# Nanobody variants against a CBS domain-containing protein

The target was a CBS domain-containing protein from Bacillota.

Target sequence: MHSRFVTLNGDEEVGVALNTMNERRVNGAPVVDKDNNLIGIVVKHDLYKFLTERGRYPKYPLDRAMTYKVITATEDEDIVTVAKRLRRHDIMAVPVVDGLKVIGLVSLEDIVDYFINQNTNE

Starting nanobody, numbered sequentially along the chain: QVQLVESGGGLVQAGGSLRLSCGASGTLSYNVILGWYRQASGKQRELVASIIFSGYTKYADSVKGRFTISRDNAKNTVYLQMNSLKPEDTAVYYCKAESMLRDDENEYWGQGTQVTVSS

Backbone model:
């Protein structure tokens, strides 16, 4: 269950997105359109790298720097399956989607916490 | 199973225009990335342009401002409008469909259509 998470809009500026990610203390975020449909993903490292290239400025649209292909999960997936997906792709979190609607986020921290709680009875 | 068929290629003089079409047989879901790639003789296949269902697009730097990708979801068709063509745009152009979701690794390619730009 993932009631709080950060999403970014594809139309916002790269500099604004970096500020949001720094303020919210996240290293990556799904990018959505105005209807909350998933359109891509960004990681903070890639945004900084984007800005080091010649002719690129913080006012560039985020959609220029995002990646369209996104590893996702659905609500009904087994947590071990999601954990294996995170490890297979060497990523720290995945958006939870219903179709393309972003409804949450699952992180490695969330999965670790789940297994800690699962094993407290034994 | 999806089949992609390109059309609209041909010979054109530098400065001219062409419009490529790629029709899909079969069902494409809304989570599909549609794109155009090209391969010049002796070179690696490279992305030219891509589009997702929401209408966001990406372009190679070499074609920005000259090429426009669009899609007609009712006809299962993606288009590439190529303006101000240069001899360097000469290549076989391929249509690609792939899932936006990485854990669905299926991808589909068309057979290609030749574009030749004469100087």
């Amino acid at each position: 269950m993932h009631s709080r998470f950060v999403t970014l809009n594809g139309d916002e500026e790269v500099g604004v997105a970096l500020n949001t990610m720094n303020e919210r203390r996240v290293n990556g975020a799904p990018v959505v359109d105005k209807d909350n449909n998933l359109i891509g993903i960004v990681v903070k490292h890639d945004l900084y790298k984007f800005l080091t290239e010649r002719g690129r400025y913080p006012k560039y649209p985020l959609d220029r720097a995002m990646t369209y292909k996104v590893i996702t999960a659905t609500e009904d997936e087994d947590i071990v399956t999601v954990a294996k997906r995170l490890r297979r792709h060497d990523i720290m979190a995945v958006p939870v989607v219903d179709g393309l609607k972003v409804i949450g986020l699952v992180s490695l921290e969330d999965i670790v916490d789940y297994f800690i709680n699962q094993n407290t009875n034994e | 199973q999806v089949q992609l068929v390109e059309s609209g290629g041909g010979l054109v003089q530098a400065g001219g225009s062409l419009r490529l079409s790629c029709g899909a047989s079969g069902t494409l879901s809304y989570n599909v990335i549609l794109g155009w790639y090209r391969q010049a003789s002796g070179k690696q296949r490279e992305l030219v342009a891509s589009i997702i269902f929401s209408g966001y697009t990406k372009y190679a730097d070499s074609v920005k401002g000259r090429f426009t990708i669009s899609r007609d979801n009712a006809k299962n068709t993606v288009y590439l409008q190529m303006n101000s063509l240069k001899p360097e745009d000469t290549a076989v152009y391929y249509c690609k469909a792939e899932s936006m979701l990485r854990d669905d690794e299926n991808e589909y390619w068309g057979q290609g259509t030749q574009v030749t730009v004469s100087s």

All structures and binding effects here are computed estimates that only experiments could confirm.

## 1. S54->G

The first variant examined S54->G in CDR2, and predicted binding was diminished. The serine had made a hydrogen bond to D33 in a target loop, and with glycine the nanobody could not be placed reliably. Losing the hydroxyl, loosening the backbone, or both may have been responsible. The starting design remained the baseline.

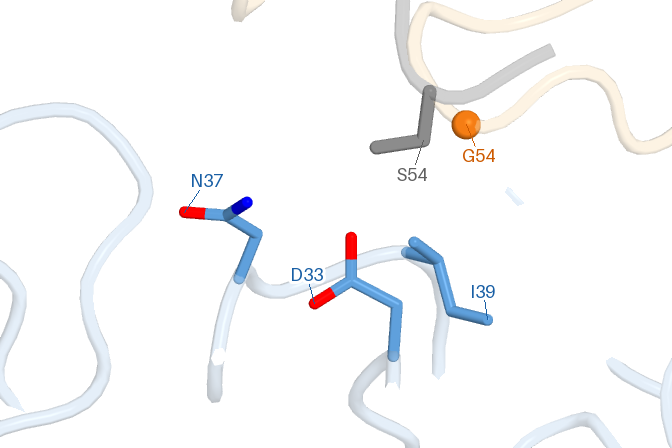
S54->G beside target D33, N37 and I39, with the old side chain in gray, the new residue in orange and the target's residues in blue. The close-ups each come from a single predicted structure, whose polar contacts are dashed; the description keeps to bonds found in a majority of the models.

## 2. Y56->W and K58->R

Together, Y56->W and K58->R in CDR2 improved predicted binding. The larger indole lay across target G10, D11, I39 and D63, giving up the tyrosine's hydrogen bond to D11. R58 still leaned on target Y68, although CDR2 lost its hydrogen bonds to target M66 and Y68.

Elsewhere, binder S54 met target N37 and framework D61 formed a salt bridge with target R64, while binder N31 left target L100. The interface seemed to have resettled, and neither edit could be credited alone. Both entered the baseline.

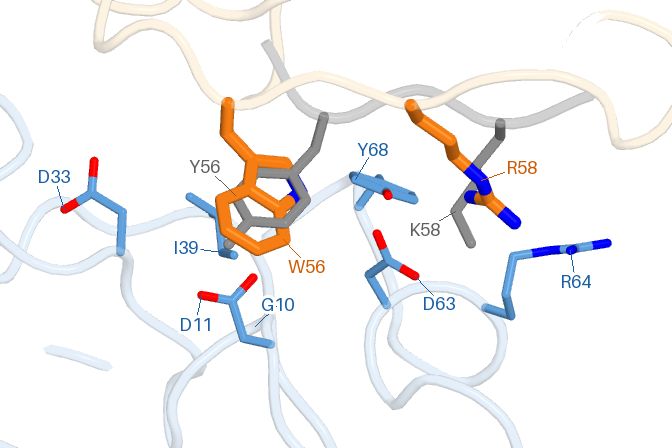
Y56->W and K58->R with target G10, D11, D33, I39, D63, R64 and Y68.

## 3. W56->Y

The W56->Y variant was built from the new baseline and was predicted to be much the weaker binder. Restoring tyrosine while keeping R58 left no dependable model of the complex. This suggested that, in this background, the indole's broad surface against target G10, D11, I39 and D63 mattered a good deal. W56 stayed.

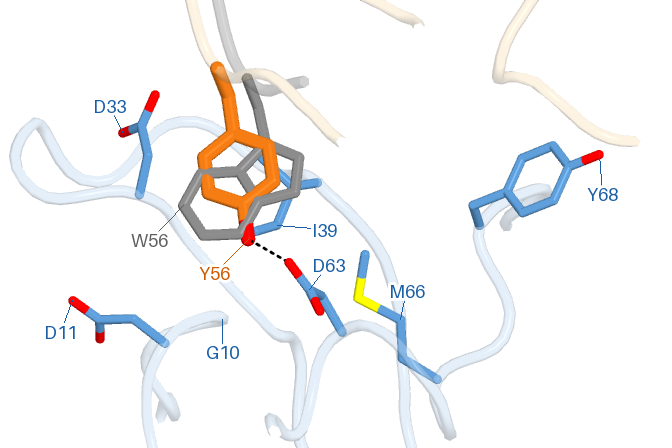
W56->Y among target residues including G10, D11, I39 and D63.

## 4. I52->L

Introducing I52->L in CDR2 brought an improvement in predicted binding. Both isomers rested against I39, on a target strand, so the contacts did not explain the gain. Moving the branch point outward may simply have given a more comfortable hydrophobic fit. L52 was carried forward.

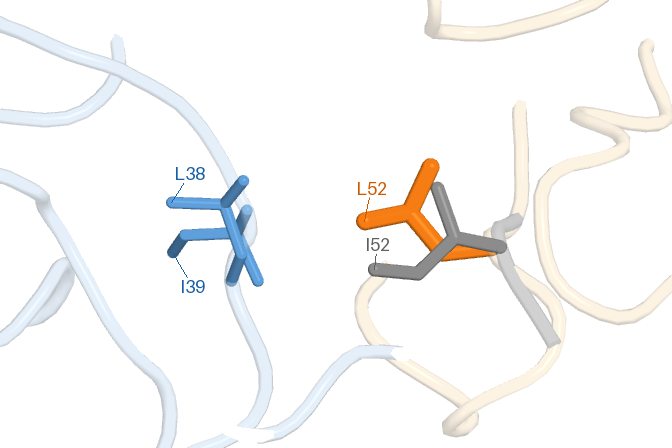
I52->L next to target L38 and I39.

## 5. L101->V

Here the edit was L101->V in CDR3, and computed binding was greatly diminished. Leucine had only grazed target V70 and T72; valine brushed V70 alone, while binder D103 gained packing against target H89. Such small shifts hardly accounted for the loss. A beta-branched residue might have strained the neighbouring backbone, which hydrogen-bonded to the target. The baseline kept leucine.

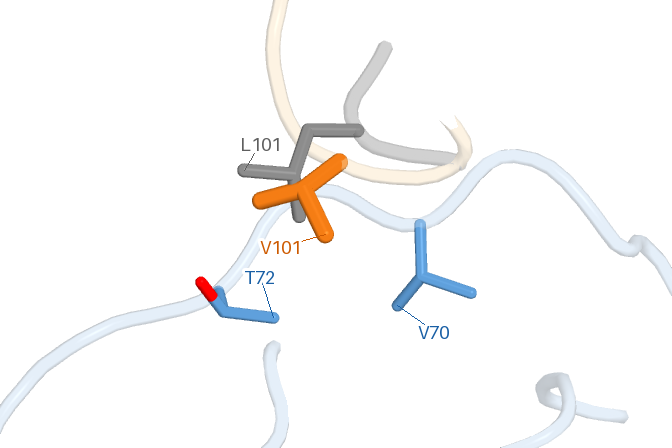
L101->V near target V70 and T72.

## 6. Y59->R and R102->P

Y59->R in CDR2, combined with R102->P in CDR3, severely weakened predicted binding. Y59 had made no lasting contact, whereas R102 had lain along target K69 and I71 and shared a main-chain hydrogen bond with target V70. The variant found no convincing position on the target. Proline, which lacks an amide hydrogen, was the likelier culprit, but the edits were not separated. Neither was kept.

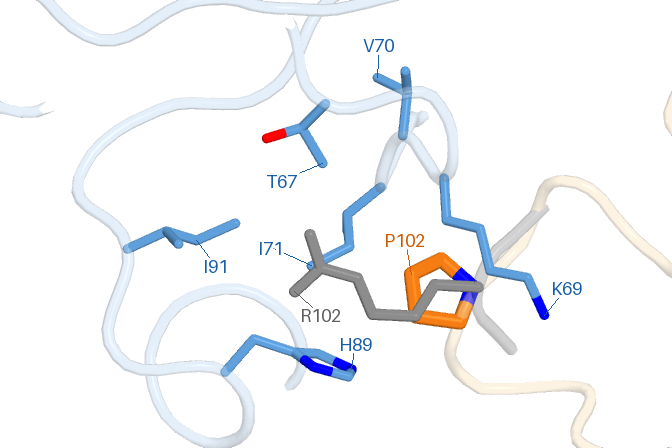
R102->P with target T67, K69, V70, I71, H89 and I91.

## 7. R102->D

Built from the same baseline, the R102->D variant was modelled as the weaker binder. Aspartate only skimmed target K69, V70, I71 and H89, and the main-chain bond to V70 disappeared. Hydrogen bonds from binder S99 to target K69 and from binder D103 to target H89 went too. A short carboxylate probably could not replace arginine's long aliphatic stem along this loop. The edit was dropped.

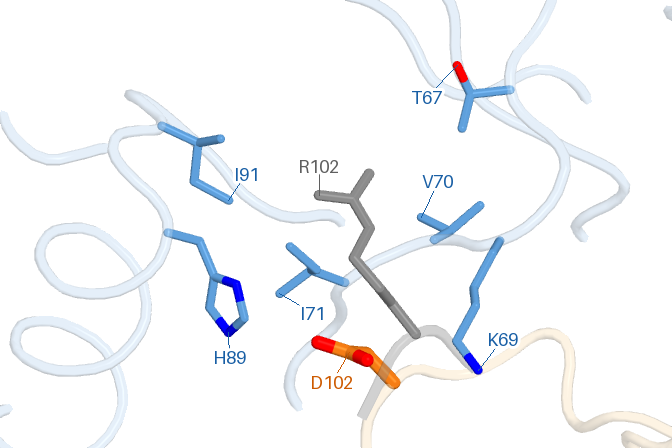
R102->D among target residues including K69, V70, I71 and H89.

## 8. N31->F

With N31->F in CDR1 came an improvement in predicted binding. Asparagine had no consistent partner in the baseline, but the phenyl ring settled against target L100, and binder F53 now reached that leucine as well. A small hydrophobic cluster around this loop residue was a plausible source of the gain. F31 joined the baseline.

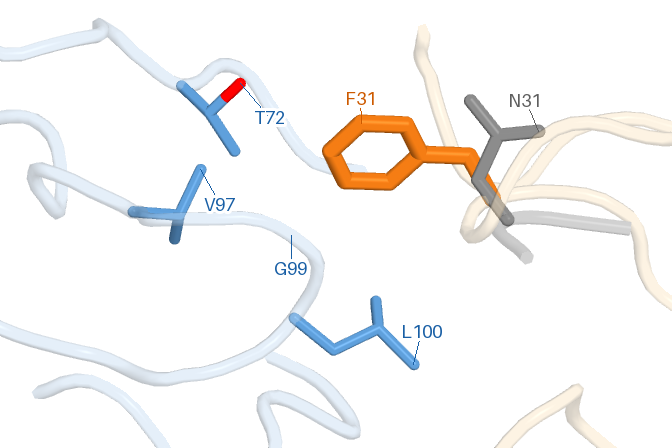
N31->F with target T72, V97, G99 and L100.

## 9. Y30->H

This variant examined Y30->H, also in CDR1, and expected binding was diminished. Tyrosine had covered target G99 and L100, while histidine reached only the leucine. The smaller, more polar ring was presumably a poorer cover for this nonpolar patch. The baseline was unchanged.

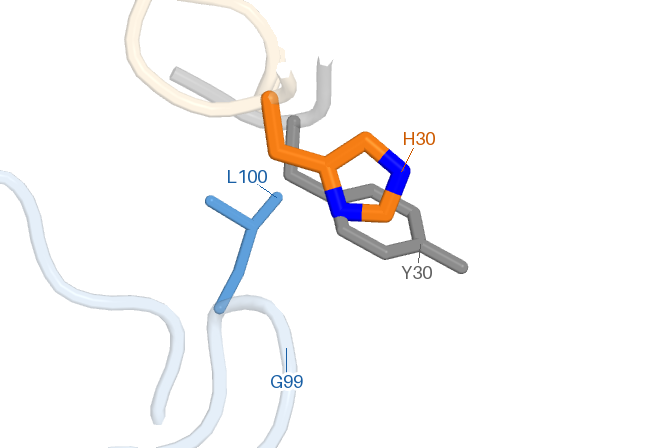
Y30->H beside target G99 and L100.

## 10. L101->V

L101->V, now in the background containing F31, sharply weakened predicted binding. Leucine had been in glancing contact with target K69, V70 and T72, and valine fell short of T72. The contacts again explained little, but the repeated result suggested that a lightly engaged position could still be particular about shape. L101 stayed.

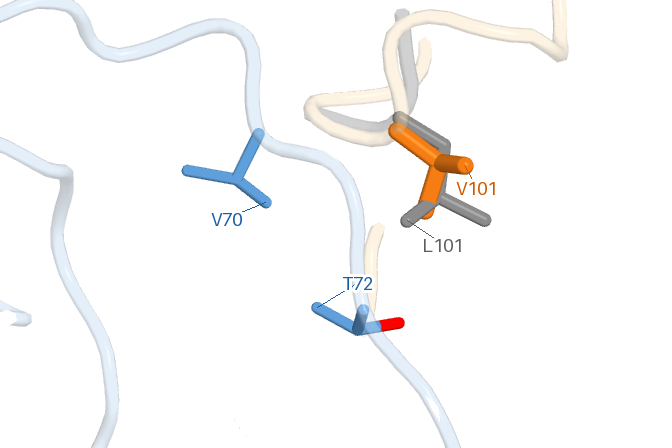
L101->V alongside target V70 and T72.

## 11. S54->D and E98->Y

A variant carrying S54->D in CDR2 and E98->Y in CDR3 was predicted to bind far more weakly than the baseline. S54 had rested on target N37, and E98 had just reached target K69; afterwards no reliable arrangement emerged. The new aspartate may have been repelled by nearby target D33, while tyrosine removed a charge complementary to K69. Either could have hurt, and both were discarded.

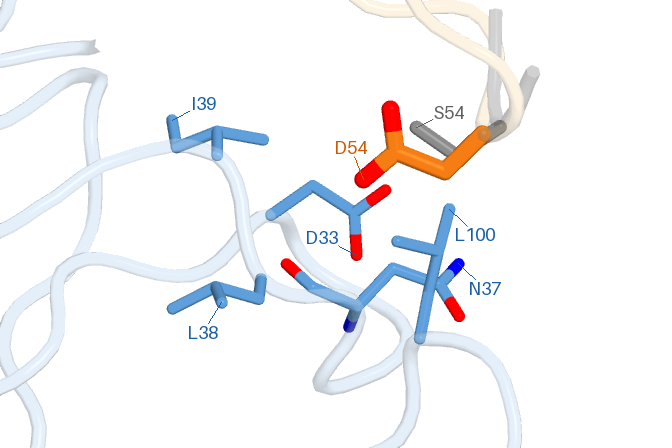
S54->D, overlaid on the baseline's pose, with target D33, N37, L38, I39 and L100.

## 12. F31->V and S54->P

Introducing F31->V and S54->P produced a steep decline in predicted binding. The original residues had touched target L100 and N37, respectively, and the variant's placement was too uncertain to read. Valine may have been too short for the cluster around the leucine, or proline may have distorted CDR2. The baseline retained F31 and S54.

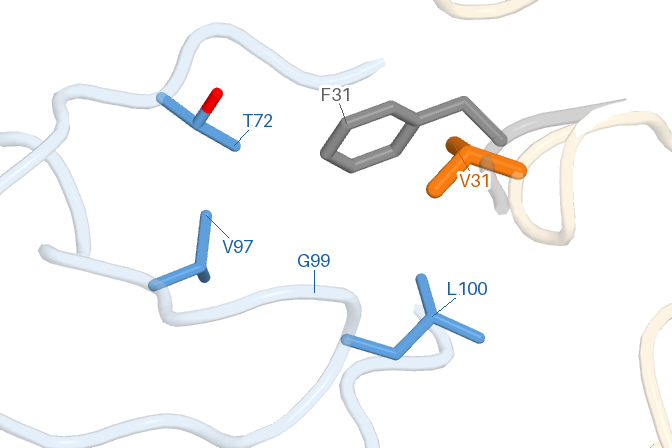
F31->V, overlaid on the baseline's pose, with target T72, V97, G99 and L100.

## 13. W56->L

Here W56->L was examined, and modelled binding was greatly diminished. Tryptophan had spanned target loop residues G10, D11 and D33, strand residue I39 and helix residue D63. With leucine there was no well-defined complex. Hydrophobicity alone seemed insufficient, and a broad, flat ring probably suited this partly acidic surface better. W56 was retained.

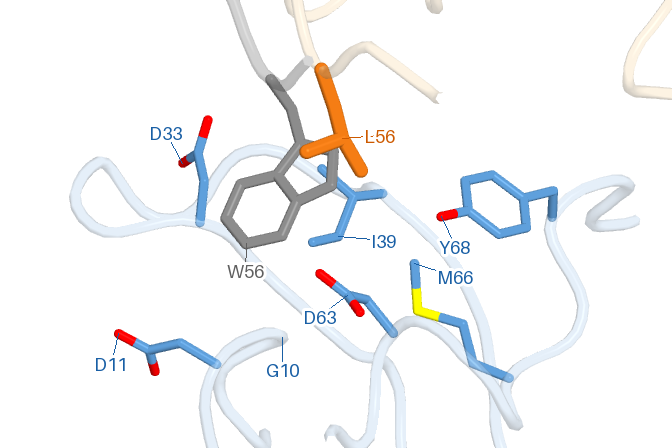
W56->L among target residues including G10, D11, D33, I39 and D63.

## 14. L101->F

L101->F markedly weakened predicted binding. The ring made firmer contact with target T72 than leucine had, but the neighbouring patch rearranged: binder F31 gained target G99, binder Y30 lost it, and binder F53 came away from target L100. The extra bulk may have disturbed that cluster. With smaller valine also disfavoured, the position appeared to need leucine's particular shape, which the baseline kept.

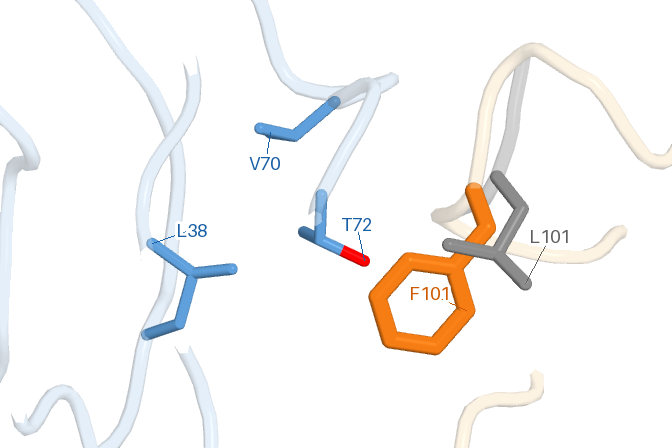
L101->F with target L38, V70 and T72.

## 15. M100->F and L101->M

The variant with M100->F and L101->M in CDR3 was computed to be a much weaker binder than the baseline. M100 had nestled against target I39 and V70 while its main chain hydrogen-bonded to V70. No trustworthy binding geometry remained. A rigid ring might not have fitted where flexible methionine did, though position 101 had already proved sensitive. Neither edit went forward.

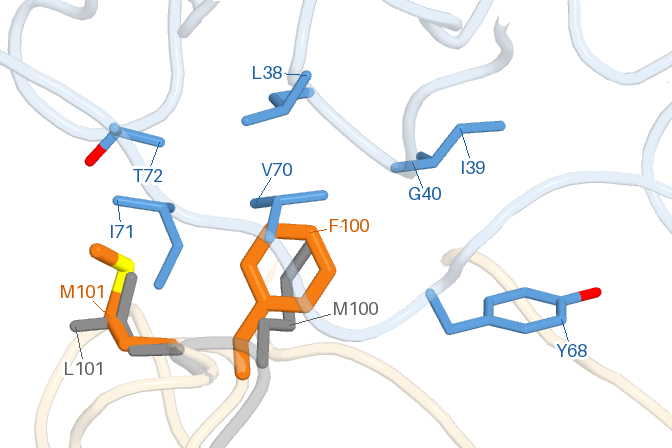
M100->F and L101->M among target residues including L38, I39, V70 and T72.

## 16. W56->Y and R102->L

Introducing W56->Y with R102->L gave no appreciable shift in predicted binding. Tyrosine sat against target D33, I39 and D63, hydrogen-bonding to the last. Leucine preserved the contacts with target K69 and I71 and the main-chain bond to V70, suggesting that position 102 did not require a positive charge. Target Y68 exchanged binder R58 for binder I33, and binder F53 left target L100.

Tyrosine fared much better here than in variant 3, but whether L102 or the intervening edits compensated was unresolved. The baseline stood.

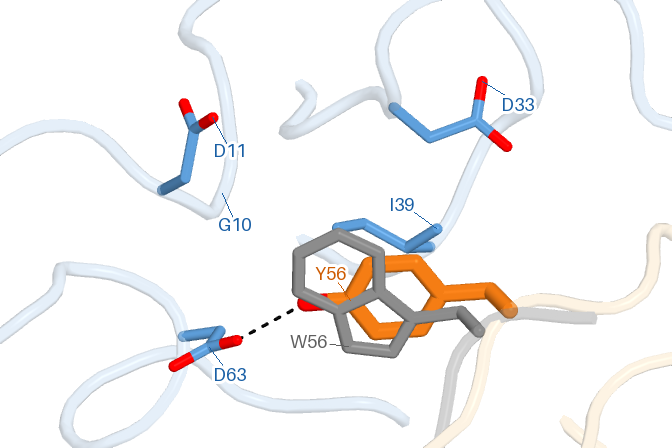
W56->Y with target G10, D11, D33, I39 and D63.

## 17. Y30->I and N106->D

This variant examined Y30->I in CDR1 with N106->D in CDR3, and predicted binding was enhanced. Isoleucine covered target G99 and L100 as tyrosine had, and position 106 had no persistent target partner before or after. The contacts therefore left the gain unexplained. A better nonpolar fit or an indirect effect of the added charge was possible. Both edits entered the baseline.

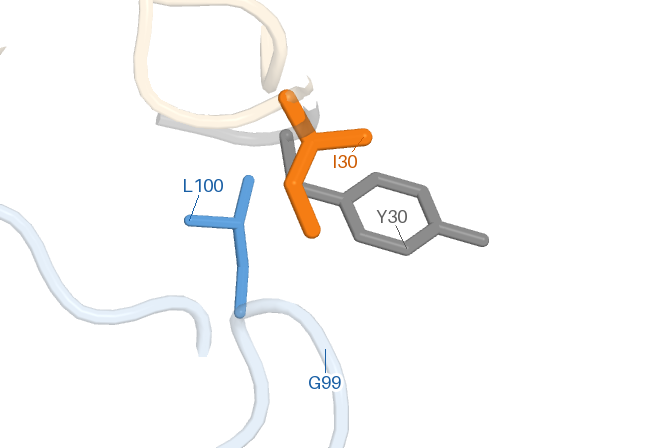
Y30->I beside target G99 and L100.

## 18. R58->G

R58->G in CDR2 greatly weakened predicted binding. Arginine had lain against target Y68, and glycine offered no stable contact in its place. A long cationic side chain is a good partner for an aromatic ring, so its removal probably cost useful packing, and glycine may also have loosened the backbone. R58 stayed.

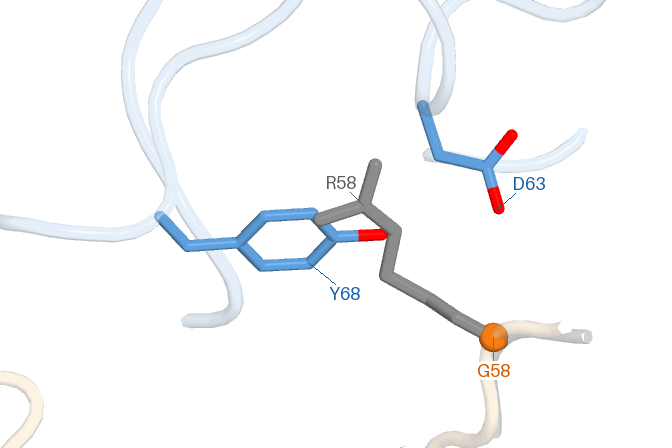
R58->G near target D63 and Y68.

## The resulting design

The best design carried Y30->I, N31->F, I52->L, Y56->W, K58->R and N106->D. It was predicted to bind far better than the starting nanobody, and its interface was modelled with confidence.

Final sequence: QVQLVESGGGLVQAGGSLRLSCGASGTLSIFVILGWYRQASGKQRELVASILFSGWTRYADSVKGRFTISRDNAKNTVYLQMNSLKPEDTAVYYCKAESMLRDDEDEYWGQGTQVTVSS

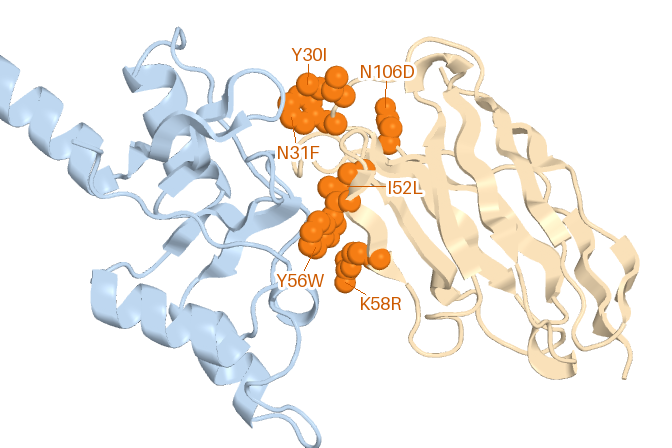
The whole final complex, with the target in pale blue, the binder in pale orange and side chains that differ from the start as orange spheres.

## What the predictions favoured

In CDR1, the predictions favoured nonpolar cover for target G99 and L100. Binder I30 and F31 supplied it, helped by F53 from CDR2, with the clearest evidence for the ring at 31. In CDR2, they favoured leucine at 52 against target I39, a broad aromatic at 56, most dependably tryptophan, and a long side chain such as arginine at 58 against target Y68. No variant that replaced S54 matched its baseline.

In CDR3, the favoured arrangement had binder M100 and R102 hydrogen-bonding through their main chains to target V70, with leucine between them and enough aliphatic surface at 102 to lie along target K69 and I71. Salt bridges from binder D61 to target R64 and from binder E98 to target K69 also featured in the final model, though neither was tested alone.

The substitutions to avoid, on these predictions, were histidine at 30, glycine at 54 or 58, leucine at 56, valine or phenylalanine at 101, and aspartate at 102. Proline at 54 or 102, aspartate at 54, valine at 31 and aromatic rings at 98 or 100 also looked risky, but were seen only in paired edits.